Interviewer: The target is an HTH cro/C1-type domain-containing protein from Gammaproteobacteria.

Target sequence: MNSLAPYLDELKKMKELGSDAELARFLGVSRTHISQIRSGIHMGELLCFELALMLKRKPIELLALNRAIRSKDSRLKRYWLDIHSQCMAK

Starting nanobody, numbered sequentially along the chain: QVQLQESGGGLVQAGGSLRLSCAASGTTSGILSMGWYRQAPGKEREFVATIYLRGATDYADSVKGRFTISRDNAKNTVYLQMNSLKPEDTAVYYCAVRSIYNTSELYWGQGTQVTVSS

This is the structural model for those sequences.
Amino acid sequence: MNSLAPYLDELKKMKELGSDAELARFLGVSRTHISQIRSGIHMGELLCFELALMLKRKPIELLALNRAIRSKDSRLKRYWLDIHSQCMAK
Amino acid sequence: QVQLQESGGGLVQAGGSLRLSCAASGTTSGILSMGWYRQAPGKEREFVATIYLRGATDYADSVKGRFTISRDNAKNTVYLQMNSLKPEDTAVYYCAVRSIYNTSELYWGQGTQVTVSS
Repeated sequence: MNSLAPYLDELKKMKELGSDAELARFLGVSRTHISQIRSGIHMGELLCFELALMLKRKPIELLALNRAIRSKDSRLKRYWLDIHSQCMAK
Repeated sequence: QVQLQESGGGLVQAGGSLRLSCAASGTTSGILSMGWYRQAPGKEREFVATIYLRGATDYADSVKGRFTISRDNAKNTVYLQMNSLKPEDTAVYYCAVRSIYNTSELYWGQGTQVTVSS
């Protein structure tokens, strides 16, 4: 998993939102921000917390992947991806 | 610590309306969501509605279209407008808050009784 897009898709399905425009309105963010996240750009950490709560996931699951996306150092990126994988294995 | 003060419960006839309020005080800067749960006698406490910082809302299927949650961010107060009330809505309604400082648990109010007579 190399972007937060799957979490956005899960929320769209859960809330029966028919478009990314509806998703953006629901989350209180811009459509451009949704497009950036789908292209592999990180999101704000507070939004990670809120999205995790809406999806009934632990915040660390989304925060770890978000940190991996932000990481420029390959060792730190791997560290955060390993944390995310551990959250998914549970 | 967050302290929650609920108000607005009471007795109402079926088809009627009530508006519940919950004011949060104390350590309110970390609140991620505010919401309502309810517990009828002999039943488990169940989710009713929640509202998040940016205004996203979630509702139990049993109340969709009849209940509306809203928030006054300046006052850290959440409201539950309950319309078209039914006898099965009779319960103690609890305000609940989720904080960034402990996302695994909810902070609970003391509860307010709502009784809907037929």

All structures and outcomes here are computed predictions, with no experimental confirmation.

Is the A56->F/D58->Y variant worse at binding than the starting design?

Designer: Yes, it is predicted to be worse. In the binder's CDR2 loop, A56 rests against target F26 and D58 forms a salt bridge with target K15. The variant has no reliable placement on the target. Crowding at 56 or the lost charge at 58 could be responsible.

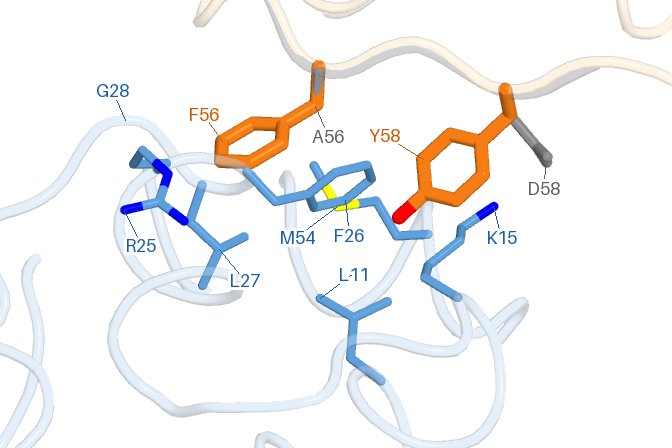
A56->F/D58->Y laid onto the earlier pose near target K15 and F26, with old side chains gray, new ones orange and target residues blue. Here and below, any dashes link polar atoms that lie close in one sampled model; some don't hold up in repeat predictions, and the text doesn't count them.

Interviewer: Would S33->T/D58->E likely compromise the binder's hold?

Designer: Unlikely; the predicted hold tightens, making this the best design so far. Binder E58 keeps the salt bridge and also lies against target K15, plausibly thanks to its extra methylene. In CDR1, T33 grazes target L53, where serine had no stable contact. Binder Y52 gains contact with target E50, while binder L53 trades its packing for a backbone hydrogen bond to E50. Neither replacement can take sole credit.

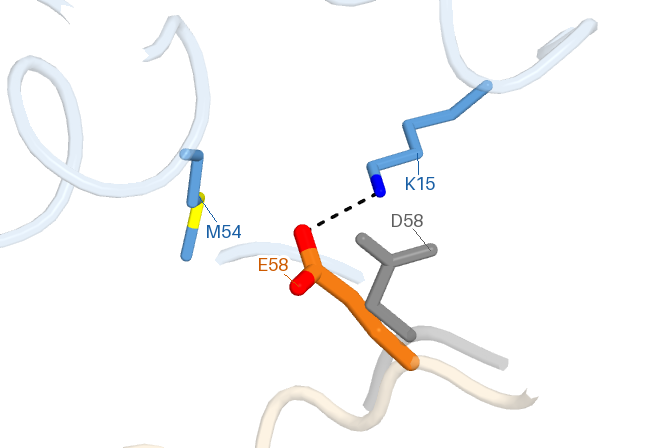
D58->E with target K15 and M54.

Interviewer: What happens to binding if we go with Y52->L?

Designer: Predicted binding gets much weaker. The binder's CDR2 tyrosine lies against target E50 and M54, and with leucine no convincing complex emerges. Hydrophobic character alone seems insufficient; the site may need the ring's broad face, its reach or its hydroxyl.

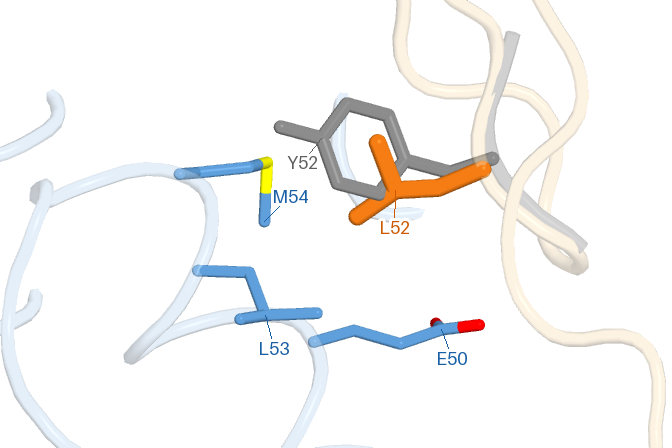
Y52->L with target E50, L53 and M54.

Interviewer: Could L53->H/R54->W boost the binder's affinity?

Designer: No, it is expected to reduce binding sharply. Both CDR2 residues engage target E50, binder L53 through a backbone hydrogen bond and R54 through a salt bridge. Afterward, the binder's position is uncertain. Tryptophan cannot supply that positive charge, and two new rings may fit poorly.

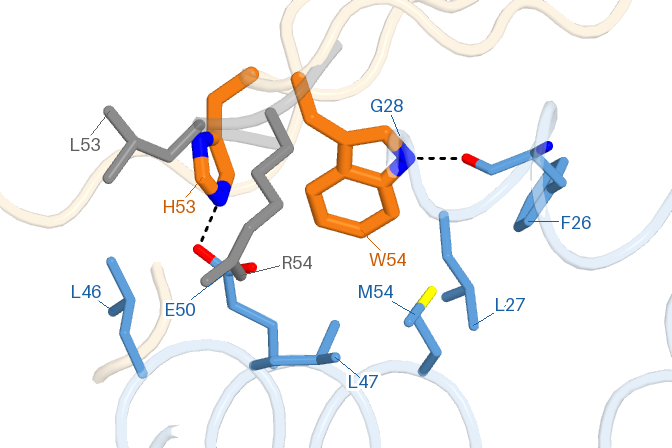
L53->H/R54->W with target L27, L46, L47 and E50.

Interviewer: How's binding affected by T33->Y?

Designer: Very negatively, in the prediction. Binder T33 only brushes target L53, and the tyrosine variant finds no dependable binding arrangement. A light contact need not mean spare room: this position may only accommodate something small.

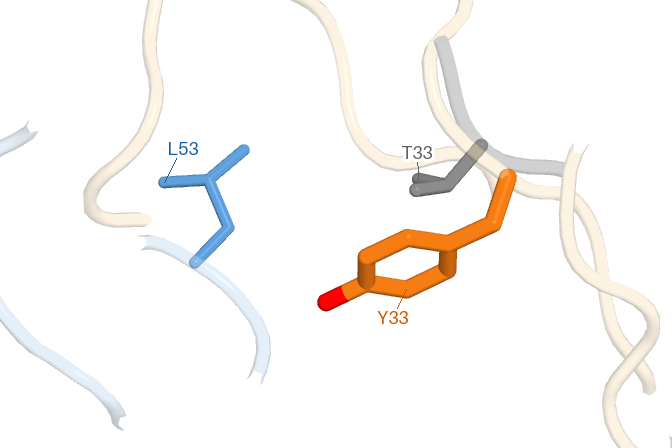
T33->Y with target L53.

Interviewer: Would one expect R98->K/I100->Y to bind less well than the best design so far?

Designer: Yes, weaker binding is expected. In the binder's CDR3, K98 still meets target L53 and Y100 still meets target F49, just as arginine and isoleucine do. CDR2 even gains packing against target L46 and E50, so the contacts don't explain the decline.

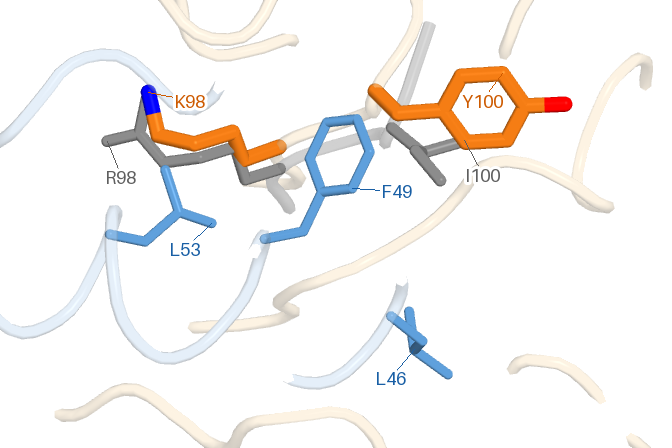
R98->K/I100->Y with target L46, F49 and L53.

Interviewer: Is the R54->S variant worse at binding than the best design so far?

Designer: Yes, it is modelled as worse. Binder S54 hydrogen-bonds to target E50 through both backbone and side chain, and binder L53 gains contact with target L46, but the salt bridge disappears. A short, neutral side chain apparently cannot make up for arginine's charge and reach.

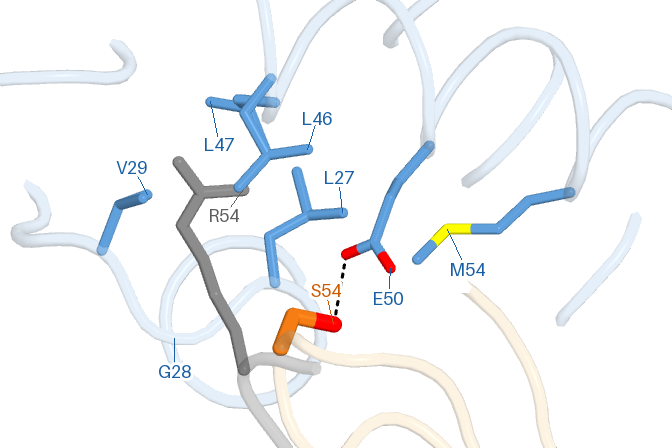
R54->S with target L27, G28, L46 and E50.

Interviewer: Would T33->Y/A56->T likely loosen the hold on the target?

Designer: Yes, the predicted hold is far weaker. Binder T33 sits lightly against target L53, and A56 against target F26, whereas the variant cannot be placed with confidence. Tyrosine at 33 does similar damage alone, so this says little about threonine at 56.

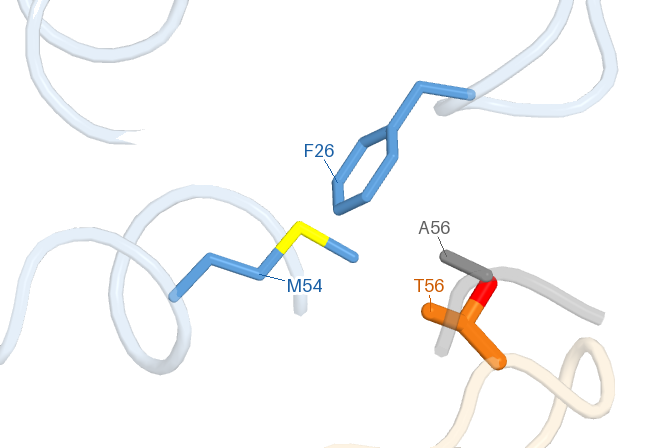
A56->T with target F26 and M54.

Interviewer: Could L32->V strengthen binding?

Designer: Yes, predicted binding improves, and this becomes the best design so far. In CDR1, leucine touches target F49 and L53, while valine keeps only F49. Elsewhere, binder A56 leaves target F26, but Y52 reaches target L53 and R54 gains hydrogen bonds to the backbone of target L27 and G28. The shorter side chain may let the neighboring loop settle more favorably.

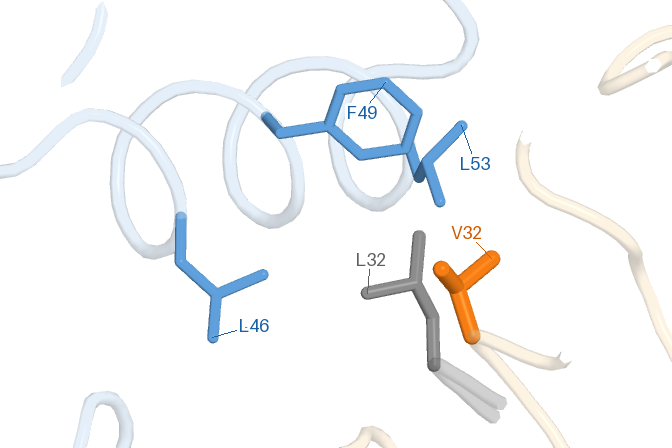
L32->V with target L46, F49 and L53.

Interviewer: What happens to binding with Y52->L/L53->F?

Designer: It is predicted to get much weaker. Binder Y52 covers target E50, L53 and M54, while binder L53 touches target L46 and makes a backbone hydrogen bond to E50. With both replaced, no well-defined complex remains. Losing the tyrosine could account for that, as it does alone, so phenylalanine's effect is unclear.

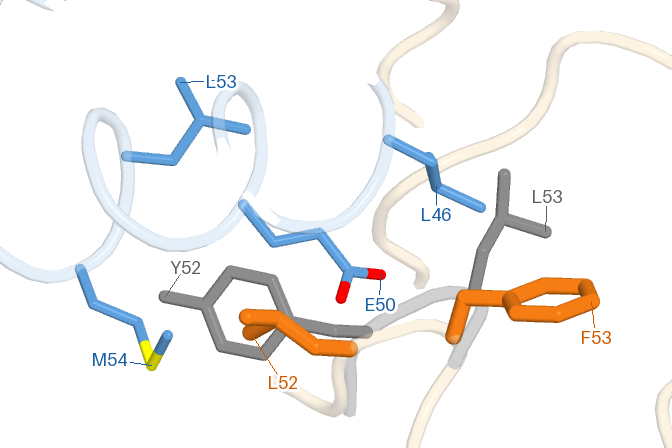
Y52->L/L53->F with target L46, E50, L53 and M54.

Interviewer: How's binding affected by T57->I/I100->F?

Designer: Positively, by prediction, and both are carried forward. Binder F100 spans target L46 and F49, where isoleucine reaches only F49, and binder V32 gains contact with target L53. Position 57 in CDR2 just skims target F26 either way. A ring covering more of the hydrophobic helix face is a plausible explanation, though this pair doesn't isolate it.

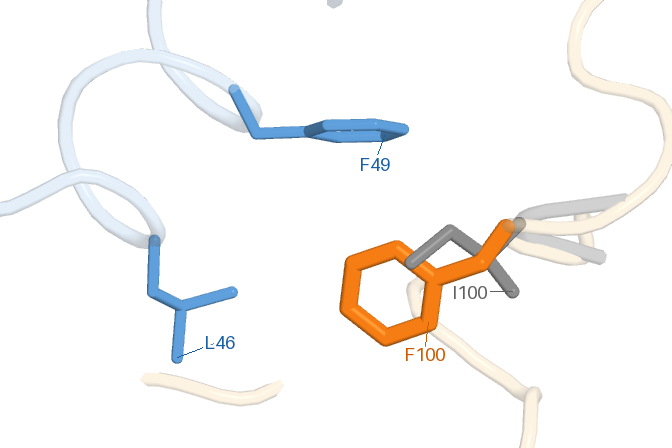
I100->F with target L46 and F49.

Interviewer: Would one anticipate weaker binding from I57->T/L106->A than from the best design so far?

Designer: Yes, far weaker binding is predicted. Binder position 57 loses its faint touch on target F26, and position 106 in CDR3 has no lasting target contact before or after. Yet binder V32 and T103 both lose target L53, and R54 loses target L46. L106 might support the loop's shape, but the reversal at 57 may matter too.

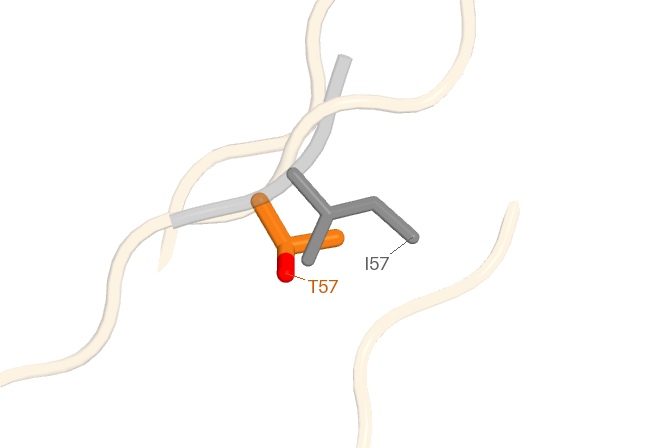
I57->T, with no target residue close enough to be drawn.

Interviewer: Is the S104->D variant worse at binding than the best design so far?

Designer: No, they're predicted to be comparable, and serine stays. Binder S104 has no regular partner, while aspartate forms a salt bridge with target K58. Meanwhile, binder V32 loses target F49. That loss, or the cost of stripping water from the charges, may cancel the benefit.

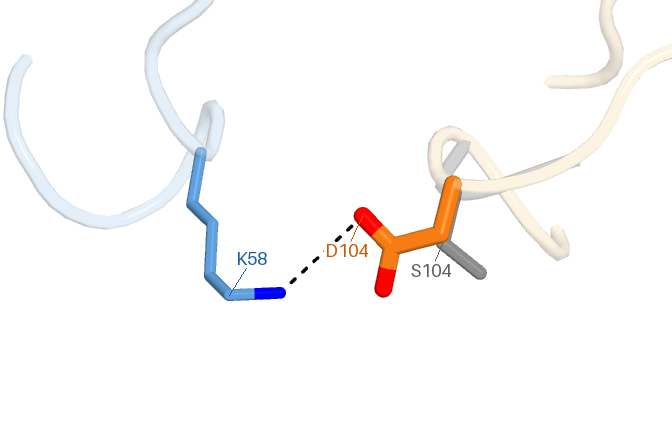
S104->D with target K58.

Interviewer: Would E105->P likely compromise the hold?

Designer: Yes, the modelled hold weakens. Neither residue at this CDR3 position consistently touches the target, but binder V32 loses target L53 and binder T103 loses target P59. Proline restricts the backbone and lacks an amide hydrogen, so it may distort the loop.

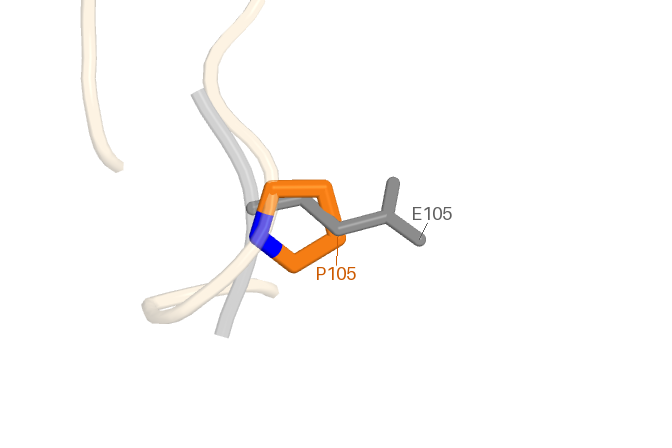
E105->P, with no target residue near enough to show.

Interviewer: Could Y52->D/F100->G boost affinity?

Designer: No, computed binding falls steeply. Binder Y52 lies on target E50 and M54, and F100 on target L46 and F49. Without the two rings, there is no trustworthy pose. Aspartate may also be repelled by target E50, although the effects can't be separated.

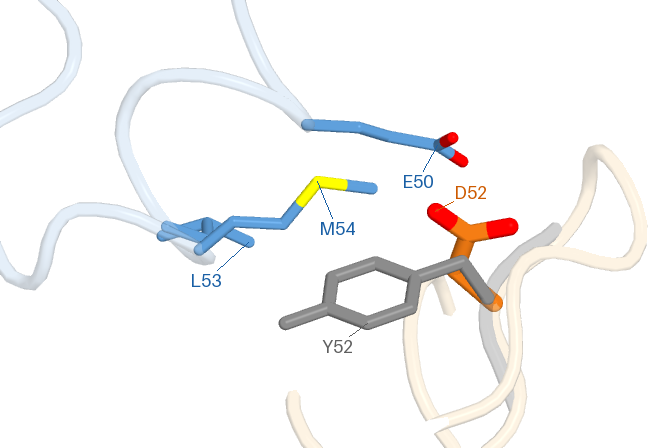
Y52->D laid onto the earlier pose, with target E50, L53 and M54.

Interviewer: What happens if we go with F100->G/T103->N?

Designer: Binding is expected to get much weaker. Binder G100 barely reaches target F49 and loses L46. Binder T103 nestles against target F49, L53 and P59, whereas asparagine makes no persistent contact. Both replacements remove nonpolar surface from this patch, and glycine may also loosen the loop.

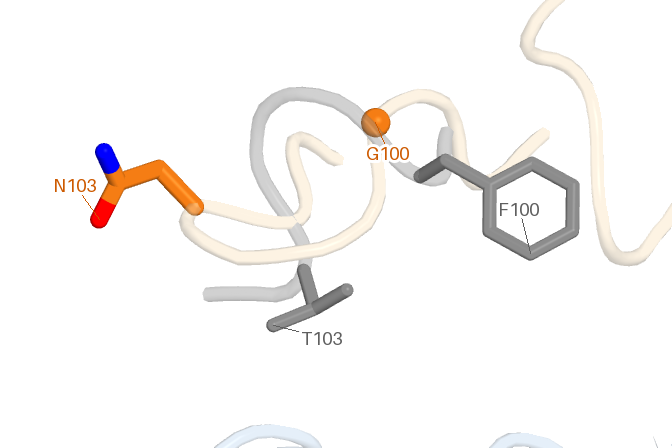
F100->G/T103->N, with the old binder laid onto the new pose and no target residue close enough to be drawn.

Interviewer: Which design is best overall?

Designer: The one carrying L32->V/S33->T/T57->I/D58->E/I100->F. It is predicted to bind far better than the start, with a confidently modelled interface.

Its sequence is: QVQLQESGGGLVQAGGSLRLSCAASGTTSGIVTMGWYRQAPGKEREFVATIYLRGAIEYADSVKGRFTISRDNAKNTVYLQMNSLKPEDTAVYYCAVRSFYNTSELYWGQGTQVTVSS

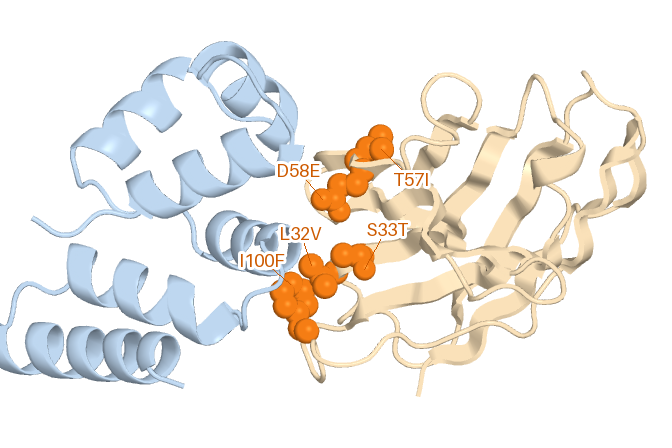
The final complex, with the target pale blue, the binder pale orange and side chains that differ from the start as orange spheres.

Interviewer: What does this target want from a binder?

Designer: The predictions favor close nonpolar coverage of the helix face formed by target L46, F49 and L53. The binder supplies it with a compact valine at 32, leucine at 53, phenylalanine at 100 and threonine at 103, with R98 also leaning on target L53.

In CDR2, they favor tyrosine at 52 against target E50 and M54, and a long, positive arginine at 54, which lies along target E50 and hydrogen-bonds to the backbone of target L27 and G28. An acidic residue at 58 pairs with target K15. The gains with E58 and F100 come alongside T33 and I57 respectively, so the evidence supports them as pairs.

They disfavor a bulky ring at binder position 33, leucine at 52, serine at 54, proline at 105, and stripping the packing from 100 and 103 together. An extra salt bridge need not improve predicted binding, and CDR3 residues that don't touch the target still deserve care, since they may hold the contacting ones in place.